A strand that offers its backbone to a partner poses a double problem: a binder must line up hydrogen bonds along it while fitting side chains against the mix of greasy and charged groups on either side. The target here, a universal stress protein from Halobacteria, presents such a strand, flanked by helices and an N-terminal loop. Every structure and effect below comes from prediction, and no binding was measured.

Target: MSSLLDRVVIPVAGPEDAANTYESFRPRVVDPDGTVDTDVEIYVVYVVKKAGGAPDKASVVQREEHAEDAFERFEMLAGEDGLEIESEIRYGTDVADAILEYADELDASAIAFTSRGTGTWLNLITGGVRSSLLLNADRPIVVLPTDMEE

Starting 68-residue minibinder: DLFLRIIFGKKGPVSLEEAKKVAEEYKDDIDKLLDNPGLNIPPENRKIYPYPLPDDKHIIVVEVYKVQ

Here is the predicted structure of the unmutated complex.
Amino acid sequence: MSSLLDRVVIPVAGPEDAANTYESFRPRVVDPDGTVDTDVEIYVVYVVKKAGGAPDKASVVQREEHAEDAFERFEMLAGEDGLEIESEIRYGTDVADAILEYADELDASAIAFTSRGTGTWLNLITGGVRSSLLLNADRPIVVLPTDMEE
Amino acid sequence: DLFLRIIFGKKGPVSLEEAKKVAEEYKDDIDKLLDNPGLNIPPENRKIYPYPLPDDKHIIVVEVYKVQ
């Protein structure tokens, strides 16, 4: 029987965001007693946005290193709970489209992200990458609660 | 306490009845995620509603609450 989180895509924007996202995600797959749902496949994605034109190599390398730092942070925290993750850098001119394409390639059961940094989840609909995901996804979006959610 | 929020994109107007049908489509997937002895999430602790967005688009929101 399938689950909403059988194959979940989790976009991250850096190591601190990865840590915060995992801590918000963790209670949905790890019981309070530490029992882990090992049927969940976790795919962490970082999108390097391509400006129109050839970006300078140093900038791309810097963003790729940022992505690897984010993946390492997420993997380390998930590993402490016994969860394995896959990670991938995607490239595109539109960050939300790159995430949606990745989720489509994986046939993901959901895309999950937090409302962190918005004050309230309703601010997610006022613009940006998370707004575009909410508007355009053809699969469930899971918005993970944070301690700051009303 | 809010346990999670699930959002579905929808083009065009969505009635409450239509929102409930979409949530019903995913009921088994949601129930399996919540079928956990360490969690106490009664089935009645779900709130389902449409929410309008610009350009005649809507989202459907399912909120799942833990026992208070």
């Amino acid at each position: 029987m399938s689950s909403l989180l059988d194959r979940v895509v989790i976009p991250v924007a850096g190591p601190e965001d990865a840590a915060n996202t995992y801590e918000s995600f963790r209670p949905r797959v790890v019981d309070p007693d530490g029992t882990v749902d090992t049927d969940v496949e976790i795919y962490v994605v970082y999108v390097v946005k391509k400006a129109g034109g050839a970006p300078d190599k140093a900038s791309v390398v810097q963003r790729e290193e940022h992505a690897e730092d984010a993946f390492e942070r997420f993997e380390m925290l998930a590993g402490e709970d016994g969860l394995e993750i896959e990670s991938e850098i995607r490239y595109g001119t539109d960050v939300a489209d790159a995430i949606l394409e990745y989720a489509d390639e994986l046939d993901a059961s959901a895309i999950a992200f937090t409302s962190r940094g918005t004050g309230t989840w309703l601010n997610l609909i006022t613009g940006g990458v998370r707004s575009s995901l909410l508007l355009n996804a053809d699969r469930p979006i899971v918005v993970l609660p944070t301690d700051m959610e009303e | 306490d809010l346990f999670l929020r699930i959002i579905f994109g929808k083009k065009g107007p969505v009635s409450l009845e239509e929102a409930k049908k979409v949530a019903e489509e995913y009921k088994d997937d949601i129930d399996k995620l919540l079928d956990n002895p360490g969690l106490n999430i009664p089935p009645e602790n779900r709130k389902i509603y449409p929410y309008p967005l610009p350009d005649d688009k809507h989202i459907i929101v399912v909120e799942v609450y833990k026992v208070q």

Edited positions belong to the binder, and the residues they touch belong to the target.

The first design is R5M+I7W+K32Q+Y51I. R5 and I7 pair backbones with V143 and I141 and both lean on W121; R5 also forms a salt bridge with E149. K32 hydrogen-bonds to M1, and Y51 meets L122. Is this a predicted improvement over the start? No, it's a large step backward. No reliable pose emerges; tryptophan may crowd the paired strands, though any of the edits could contribute.

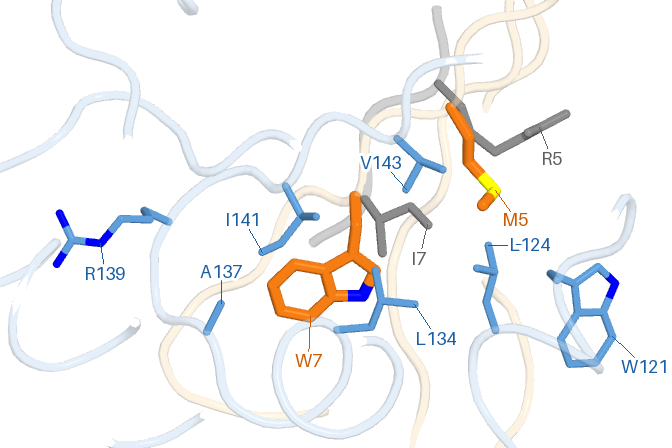
I7W and R5M near target W121, I141 and V143, with old side chains gray, new ones orange and target residues blue. Only one of the repeated predictions is pictured each time, with dashes for its possible hydrogen bonds; only those that persist from model to model count as bonds in the text.

In F8L+Y26E+D29S+K32R, both original rings rest on P140, while D29 and K32 hold the target's N-terminus. Would these edits strengthen the modelled grip? No, they weaken it. The pose shifts, positions 8, 26 and 29 lose contact, and R32 only grazes S2. Disturbing two patches together probably loosens the fit.

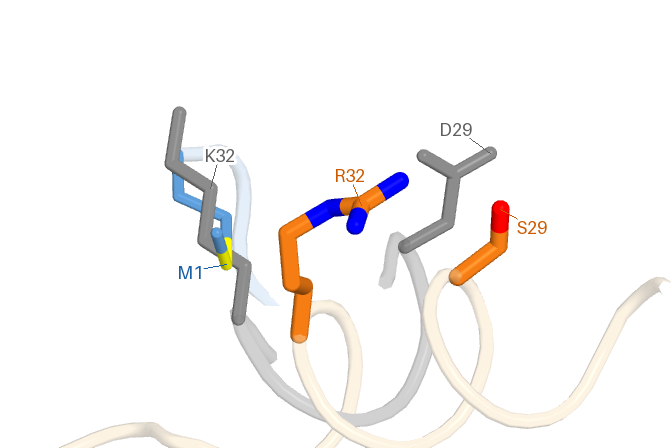
K32R and D29S near target M1, with the old binder laid onto the new pose.

F3I+L33I+L53P alters F3, which lies against R28; L33, against L4 and L5; and L53, against I125 and L135. Is predicted binding stronger or weaker? Much weaker. The binder finds no dependable placement. Proline lacks a backbone NH and may disrupt the binder's second strand, while β-branched isoleucine suits a helix less well than leucine.

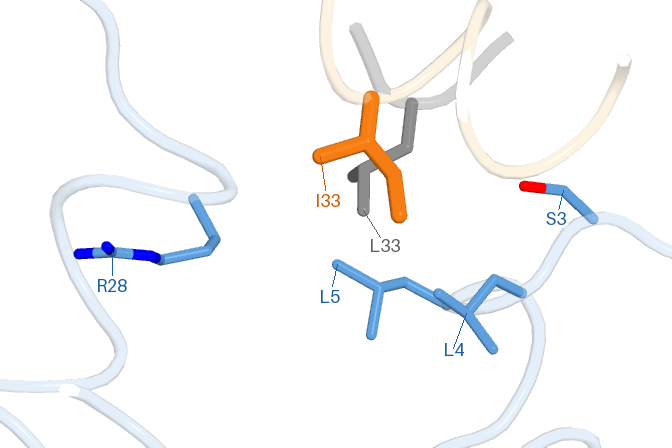
L33I beside target L4, L5 and R28.

In L4S+I6V+Y26W, the binder's L4 starts against R28, I6 against the target's L4, and Y26 against P140. Is the set harmful or helpful to the modelled complex? Very harmful. The docking becomes uncertain, perhaps because two strand side chains lose hydrophobic surface while a helix residue grows bulkier.

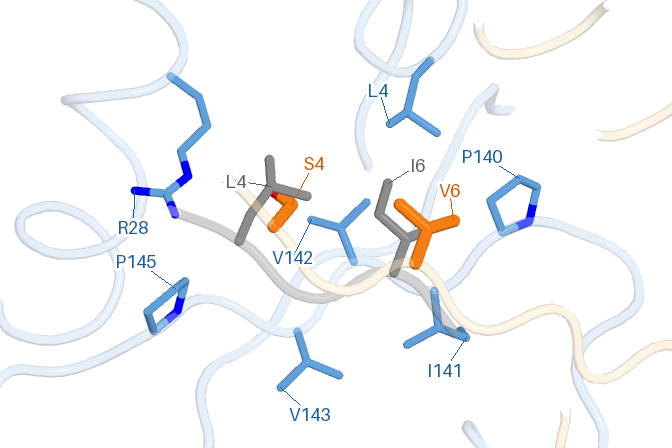
I6V and L4S near target L4, R28 and V142.

L4M+D29S+L33F+K57R changes residues touching R28, the S2–L4 stretch, the L4/L5 pair and L135, respectively. In which direction does it push predicted binding? Upward, and it becomes the running best. M4 adds V142, while F33 reaches R28 and makes a backbone hydrogen bond to S3. S29 keeps the backbone pairing with target L4, R57 skims L135 and N136, and the binder's Y26 gains a bond to the D138 backbone. Fuller hydrophobic packing is a plausible cause, but no edit is isolated.

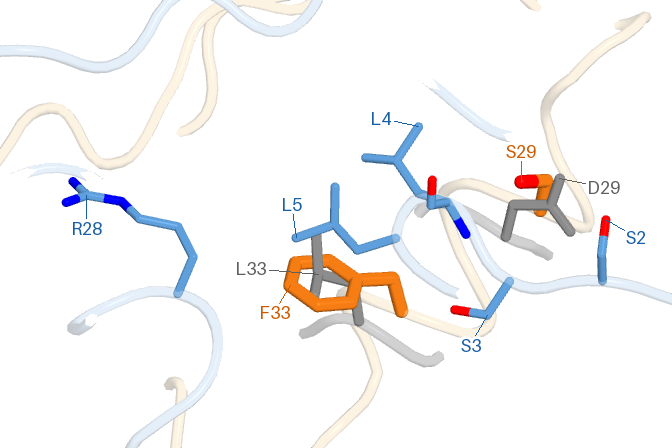
L33F and D29S beside target S2 to L5 and R28.

With those edits in place comes R5L+Y49K+Y51R+L53M. R5 rests on W121, Y49 grazes it, Y51 meets L122, and L53 meets I125 and L135. Is this predicted to improve on the running best? No, it's a long way back. The binder's L5 keeps its backbone bond to V143 but leaves W121, which R51 and M53 now touch in a shifted pose. Reworking this face apparently displaces the first strand too, since the binder's I7 loses V143.

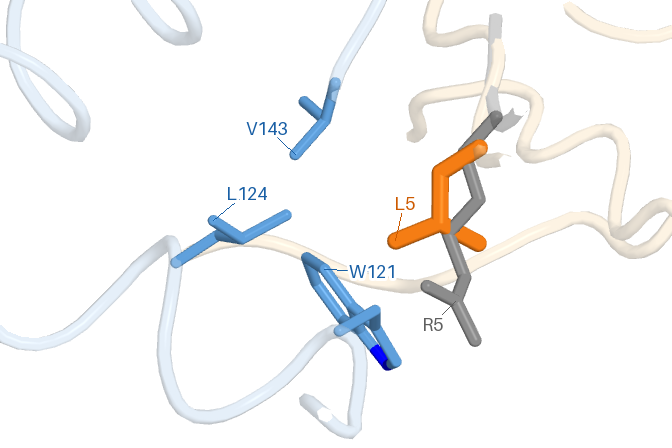
R5L near target W121, L124 and V143.

F3E+R5E+I6V+Y26M replaces side chains lying on P27 and R28, on W121, on L4 and on P140, respectively. Would it tighten the predicted grip? No, it weakens it greatly. No trustworthy complex forms. Two rings disappear, and the new carboxylates may be poorly received by an acidic target.

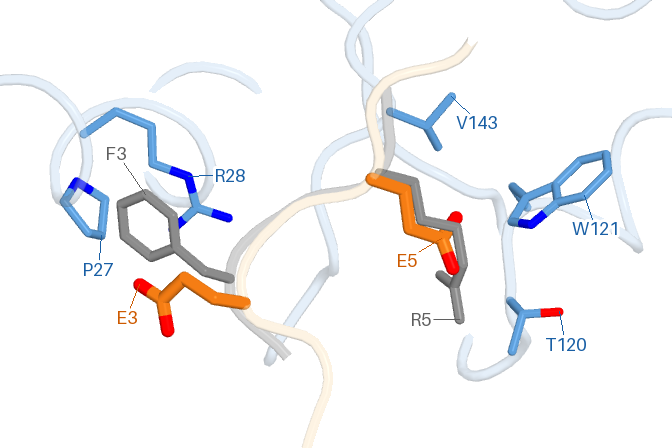
R5E and F3E near target P27, R28 and W121.

In F3Y+D28S+K32R, F3 covers P27 and R28, and D28 and K32 both touch M1. Does binding come out stronger or weaker in the model? Weaker. Y3 keeps R28 but loses P27, S28 lets go, and R32 touches M1 without lysine's hydrogen bond or its contact with S3. These small losses probably add up.

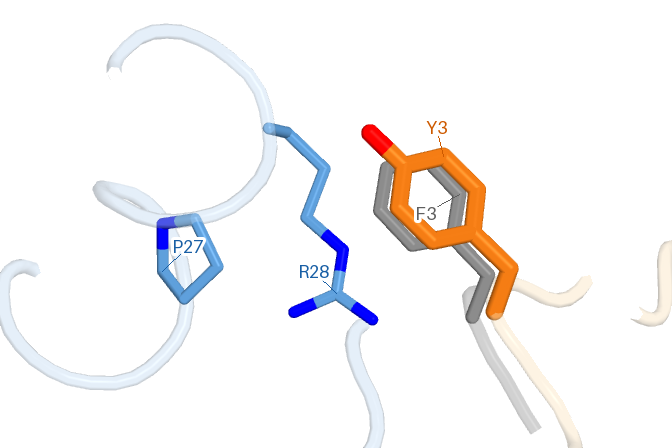
F3Y beside target P27 and R28.

S29K+N36S+H58Y has just one contacting residue to replace: S29, hydrogen-bonded to the target's L4 backbone. Is it expected to harm or help the complex? To harm it. K29 lies against S2 without those bonds, the binder's K32 and F33 lose their links to S3, and the other two positions stay clear. Lysine may be too long to let the N-terminus settle.

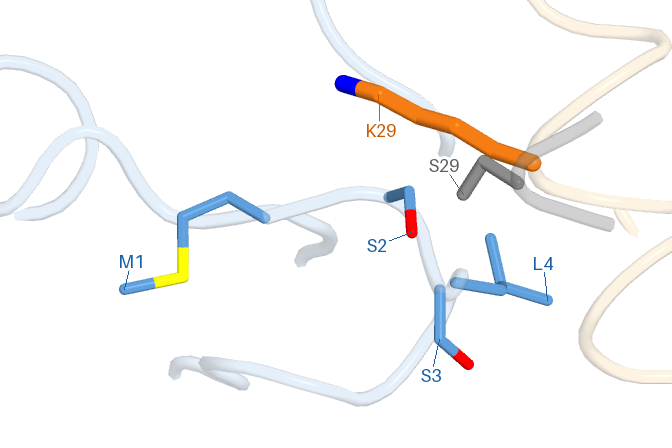
S29K beside target M1 to L4.

M4R+R5E+F8L stays within the first strand, where M4 touches R28 and V142, R5 touches W121, and F8 touches P140. Which way does predicted binding move? Sharply downward. The model cannot settle on a pose. Arginine at position 4 would face the like-charged R28, and glutamate at 5 offers less surface to the tryptophan ring.

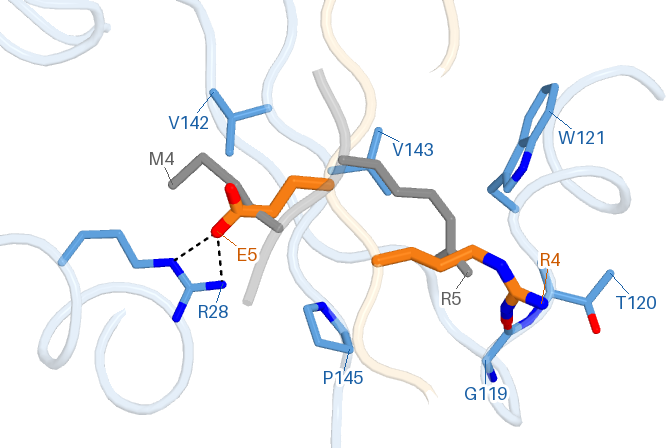
R5E and M4R near target R28, W121 and V142.

L2I+M4E+R5K+Y51W revisits M4 and R5, along with L2, on P145, and Y51, on L122. Does it beat the running best in the prediction? No, it's a large step backward. The binding mode is left unresolved. Lysine preserves the charge at position 5, so that alone does not suffice here; putting glutamate beside greasy V142 may also be costly.

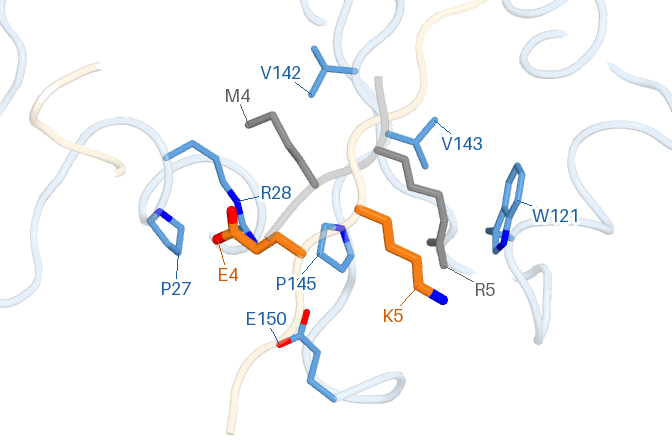
R5K and M4E near target R28, W121 and V142, with the variant laid onto the earlier design's pose.

In F8I+G38I+D55N, F8 rests on P140, while the loop residues G38 and D55 have no lasting contact. Would the computed grip strengthen? Yes, and these edits join the running best. I8 gives up P140, but I38 nestles against D31, T35, V36 and D37. N55 stays clear, while the binder's L39 gains R28 and its R57 bonds to the L135 backbone. Giving the loop a hydrophobic side chain likely helps, although the three edits come as a set.

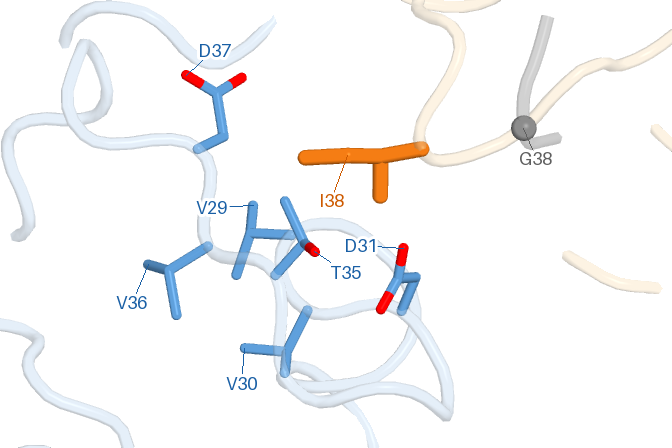
G38I beside target D31, T35, V36 and D37.

Y51W+L53K+R57S addresses the target's helical flank: Y51 touches L122 and I125, and L53 and R57 hold L135. Stronger or weaker, by prediction? Weaker. W51 trades I125 for W121, K53 touches L135 and takes over the hydrogen bond to its backbone, and S57 loses contact. Replacing that bond seems insufficient, possibly because lysine suits this greasy surface poorly.

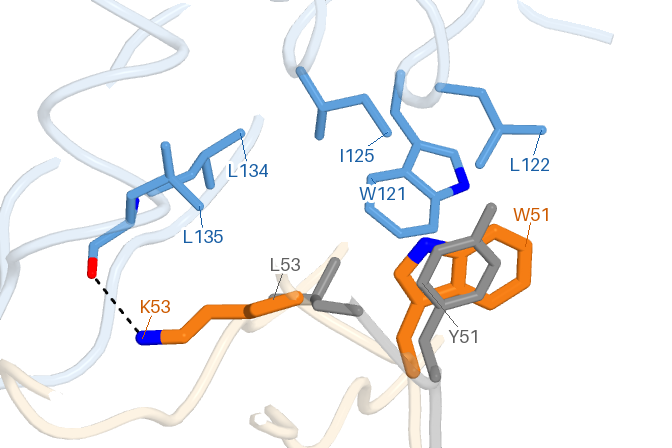
Y51W and L53K near target W121, L122, I125 and L135.

In I6V+I7A+I30L, I6 lies on the target's L4, I30 brushes it, and I7 sits against W121 and L134. Harmful or helpful for the predicted complex? Harmful. V6 adds V142 and L30 changes little, but A7 no longer reaches L134, though its backbone still pairs with I141. Alanine probably leaves this hydrophobic space underfilled.

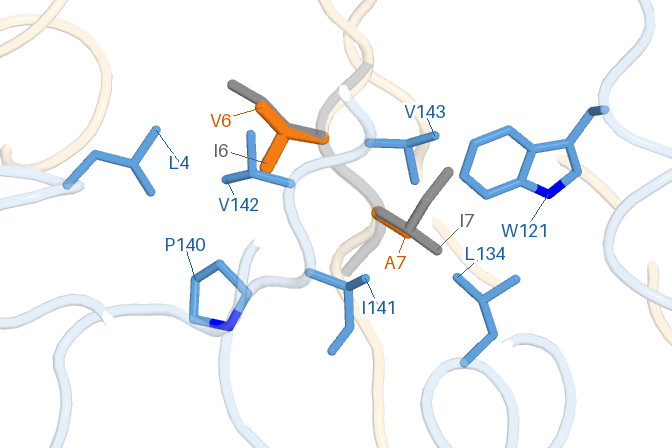
I7A and I6V near target L4, W121, L134 and V142.

L2K+Y49F+L53Q changes L2, which grazes P145 and E150; Y49, which grazes W121; and L53, which rests on L135. Where does it push modelled binding? Downward. K2 and F49 remain marginal, and Q53 only skims L134 and L135. A polar amide is probably a poorer partner for these leucines.

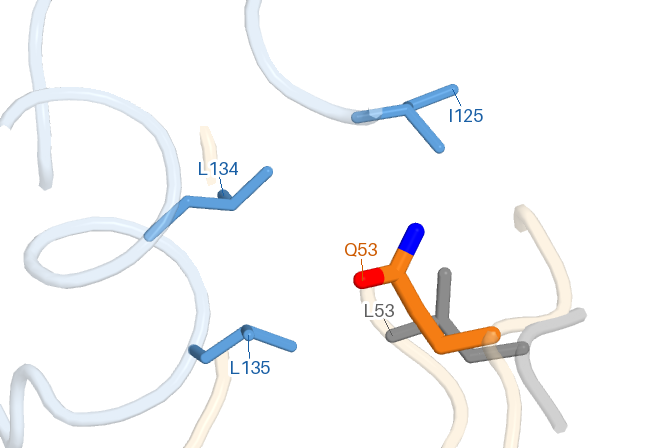
L53Q near target I125, L134 and L135.

D1S+E25K+D35N replaces three acidic residues, of which only D1 even brushes the target, at E150. Is it a predicted improvement over the running best? Yes, and it is carried forward. None of the new residues makes a lasting contact, so contacts don't explain the gain. Less negative charge may ease long-range repulsion from the acidic target.

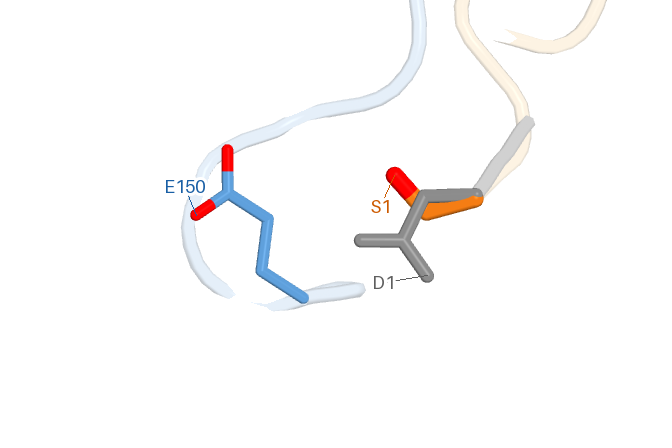
D1S near target E150.

In G9T+L53F+V61P, G9 lies lightly against A137, L53 against I125 and L135, and V61 more firmly against W121. Would the predicted grip strengthen? No, it weakens severely. No credible pose remains. Proline may break the binder's third strand, and threonine may deny the loop a turn that glycine allows.

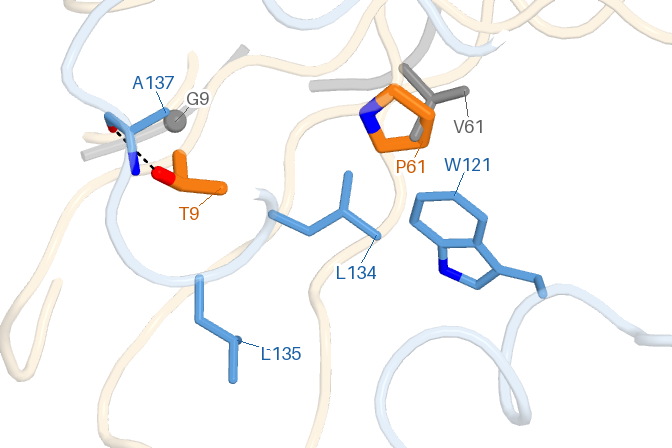
G9T and V61P near target W121, L134, L135 and A137.

M4E+S29D+F33M changes M4, on V142; S29, on S3 and L4; and F33, on L4, L5 and R28. Is the expected binding stronger or weaker? Far weaker. E4 gains a salt bridge with R28 and D29 a hydrogen bond to S2, but M33 loses R28 and the backbone bond to S3. The new polar links apparently cannot repay the lost ring and added negative charge.

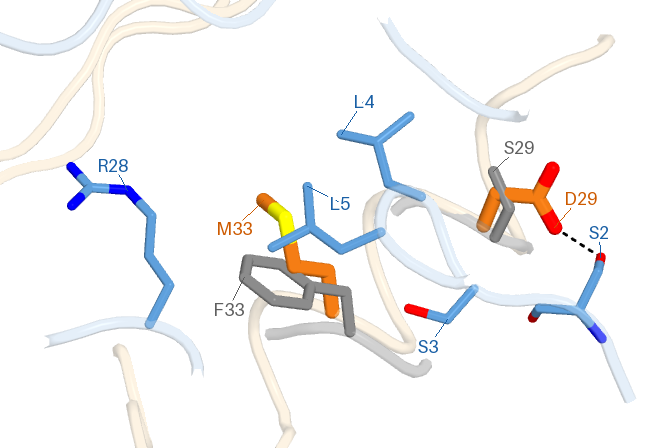
F33M and S29D beside target S2 to L5 and R28.

The best design overall carries L4M+D29S+L33F+K57R, F8I+G38I+D55N and D1S+E25K+D35N. It is predicted to bind far better than the start, with a confidently modelled interface.

Final sequence: SLFMRIIIGKKGPVSLEEAKKVAEKYKDSIDKFLNNPILNIPPENRKIYPYPLPNDRHIIVVEVYKVQ

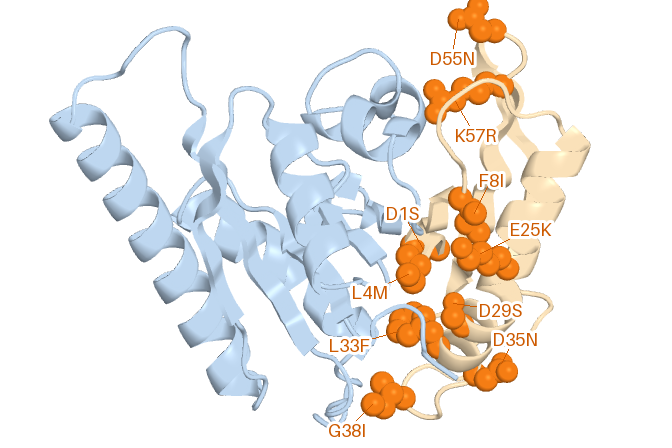
The final complex, target pale blue and binder pale orange, with side chains that differ from the start as orange spheres.

Because edits always come in groups, the preferences at single positions are inferences. The predictions favor a first strand whose R5 and I7 pair backbones with target V143 and I141 and lay their side chains against W121. Every design that changes R5 fares far worse, and isoleucine at 7 outdoes both larger and smaller residues. Around that anchor they favor nonpolar side chains: F3 on target P27 and R28, M4 on V142, I6 on L4 and V61 on W121.

On the binder's helix, they favor Y26 over target P140, and a small S29, a lysine at 32 and an aromatic F33 along the target's N-terminus. They also favor a hydrophobic I38 against target D31 and T35–D37, Y51 on L122, and leucine at 53 and arginine at 57 beside L135, with less negative charge on the binder's surface. They disfavor proline in the strands, polar or charged residues at position 4, and giving up hydrophobic packing for an extra salt bridge or hydrogen bond.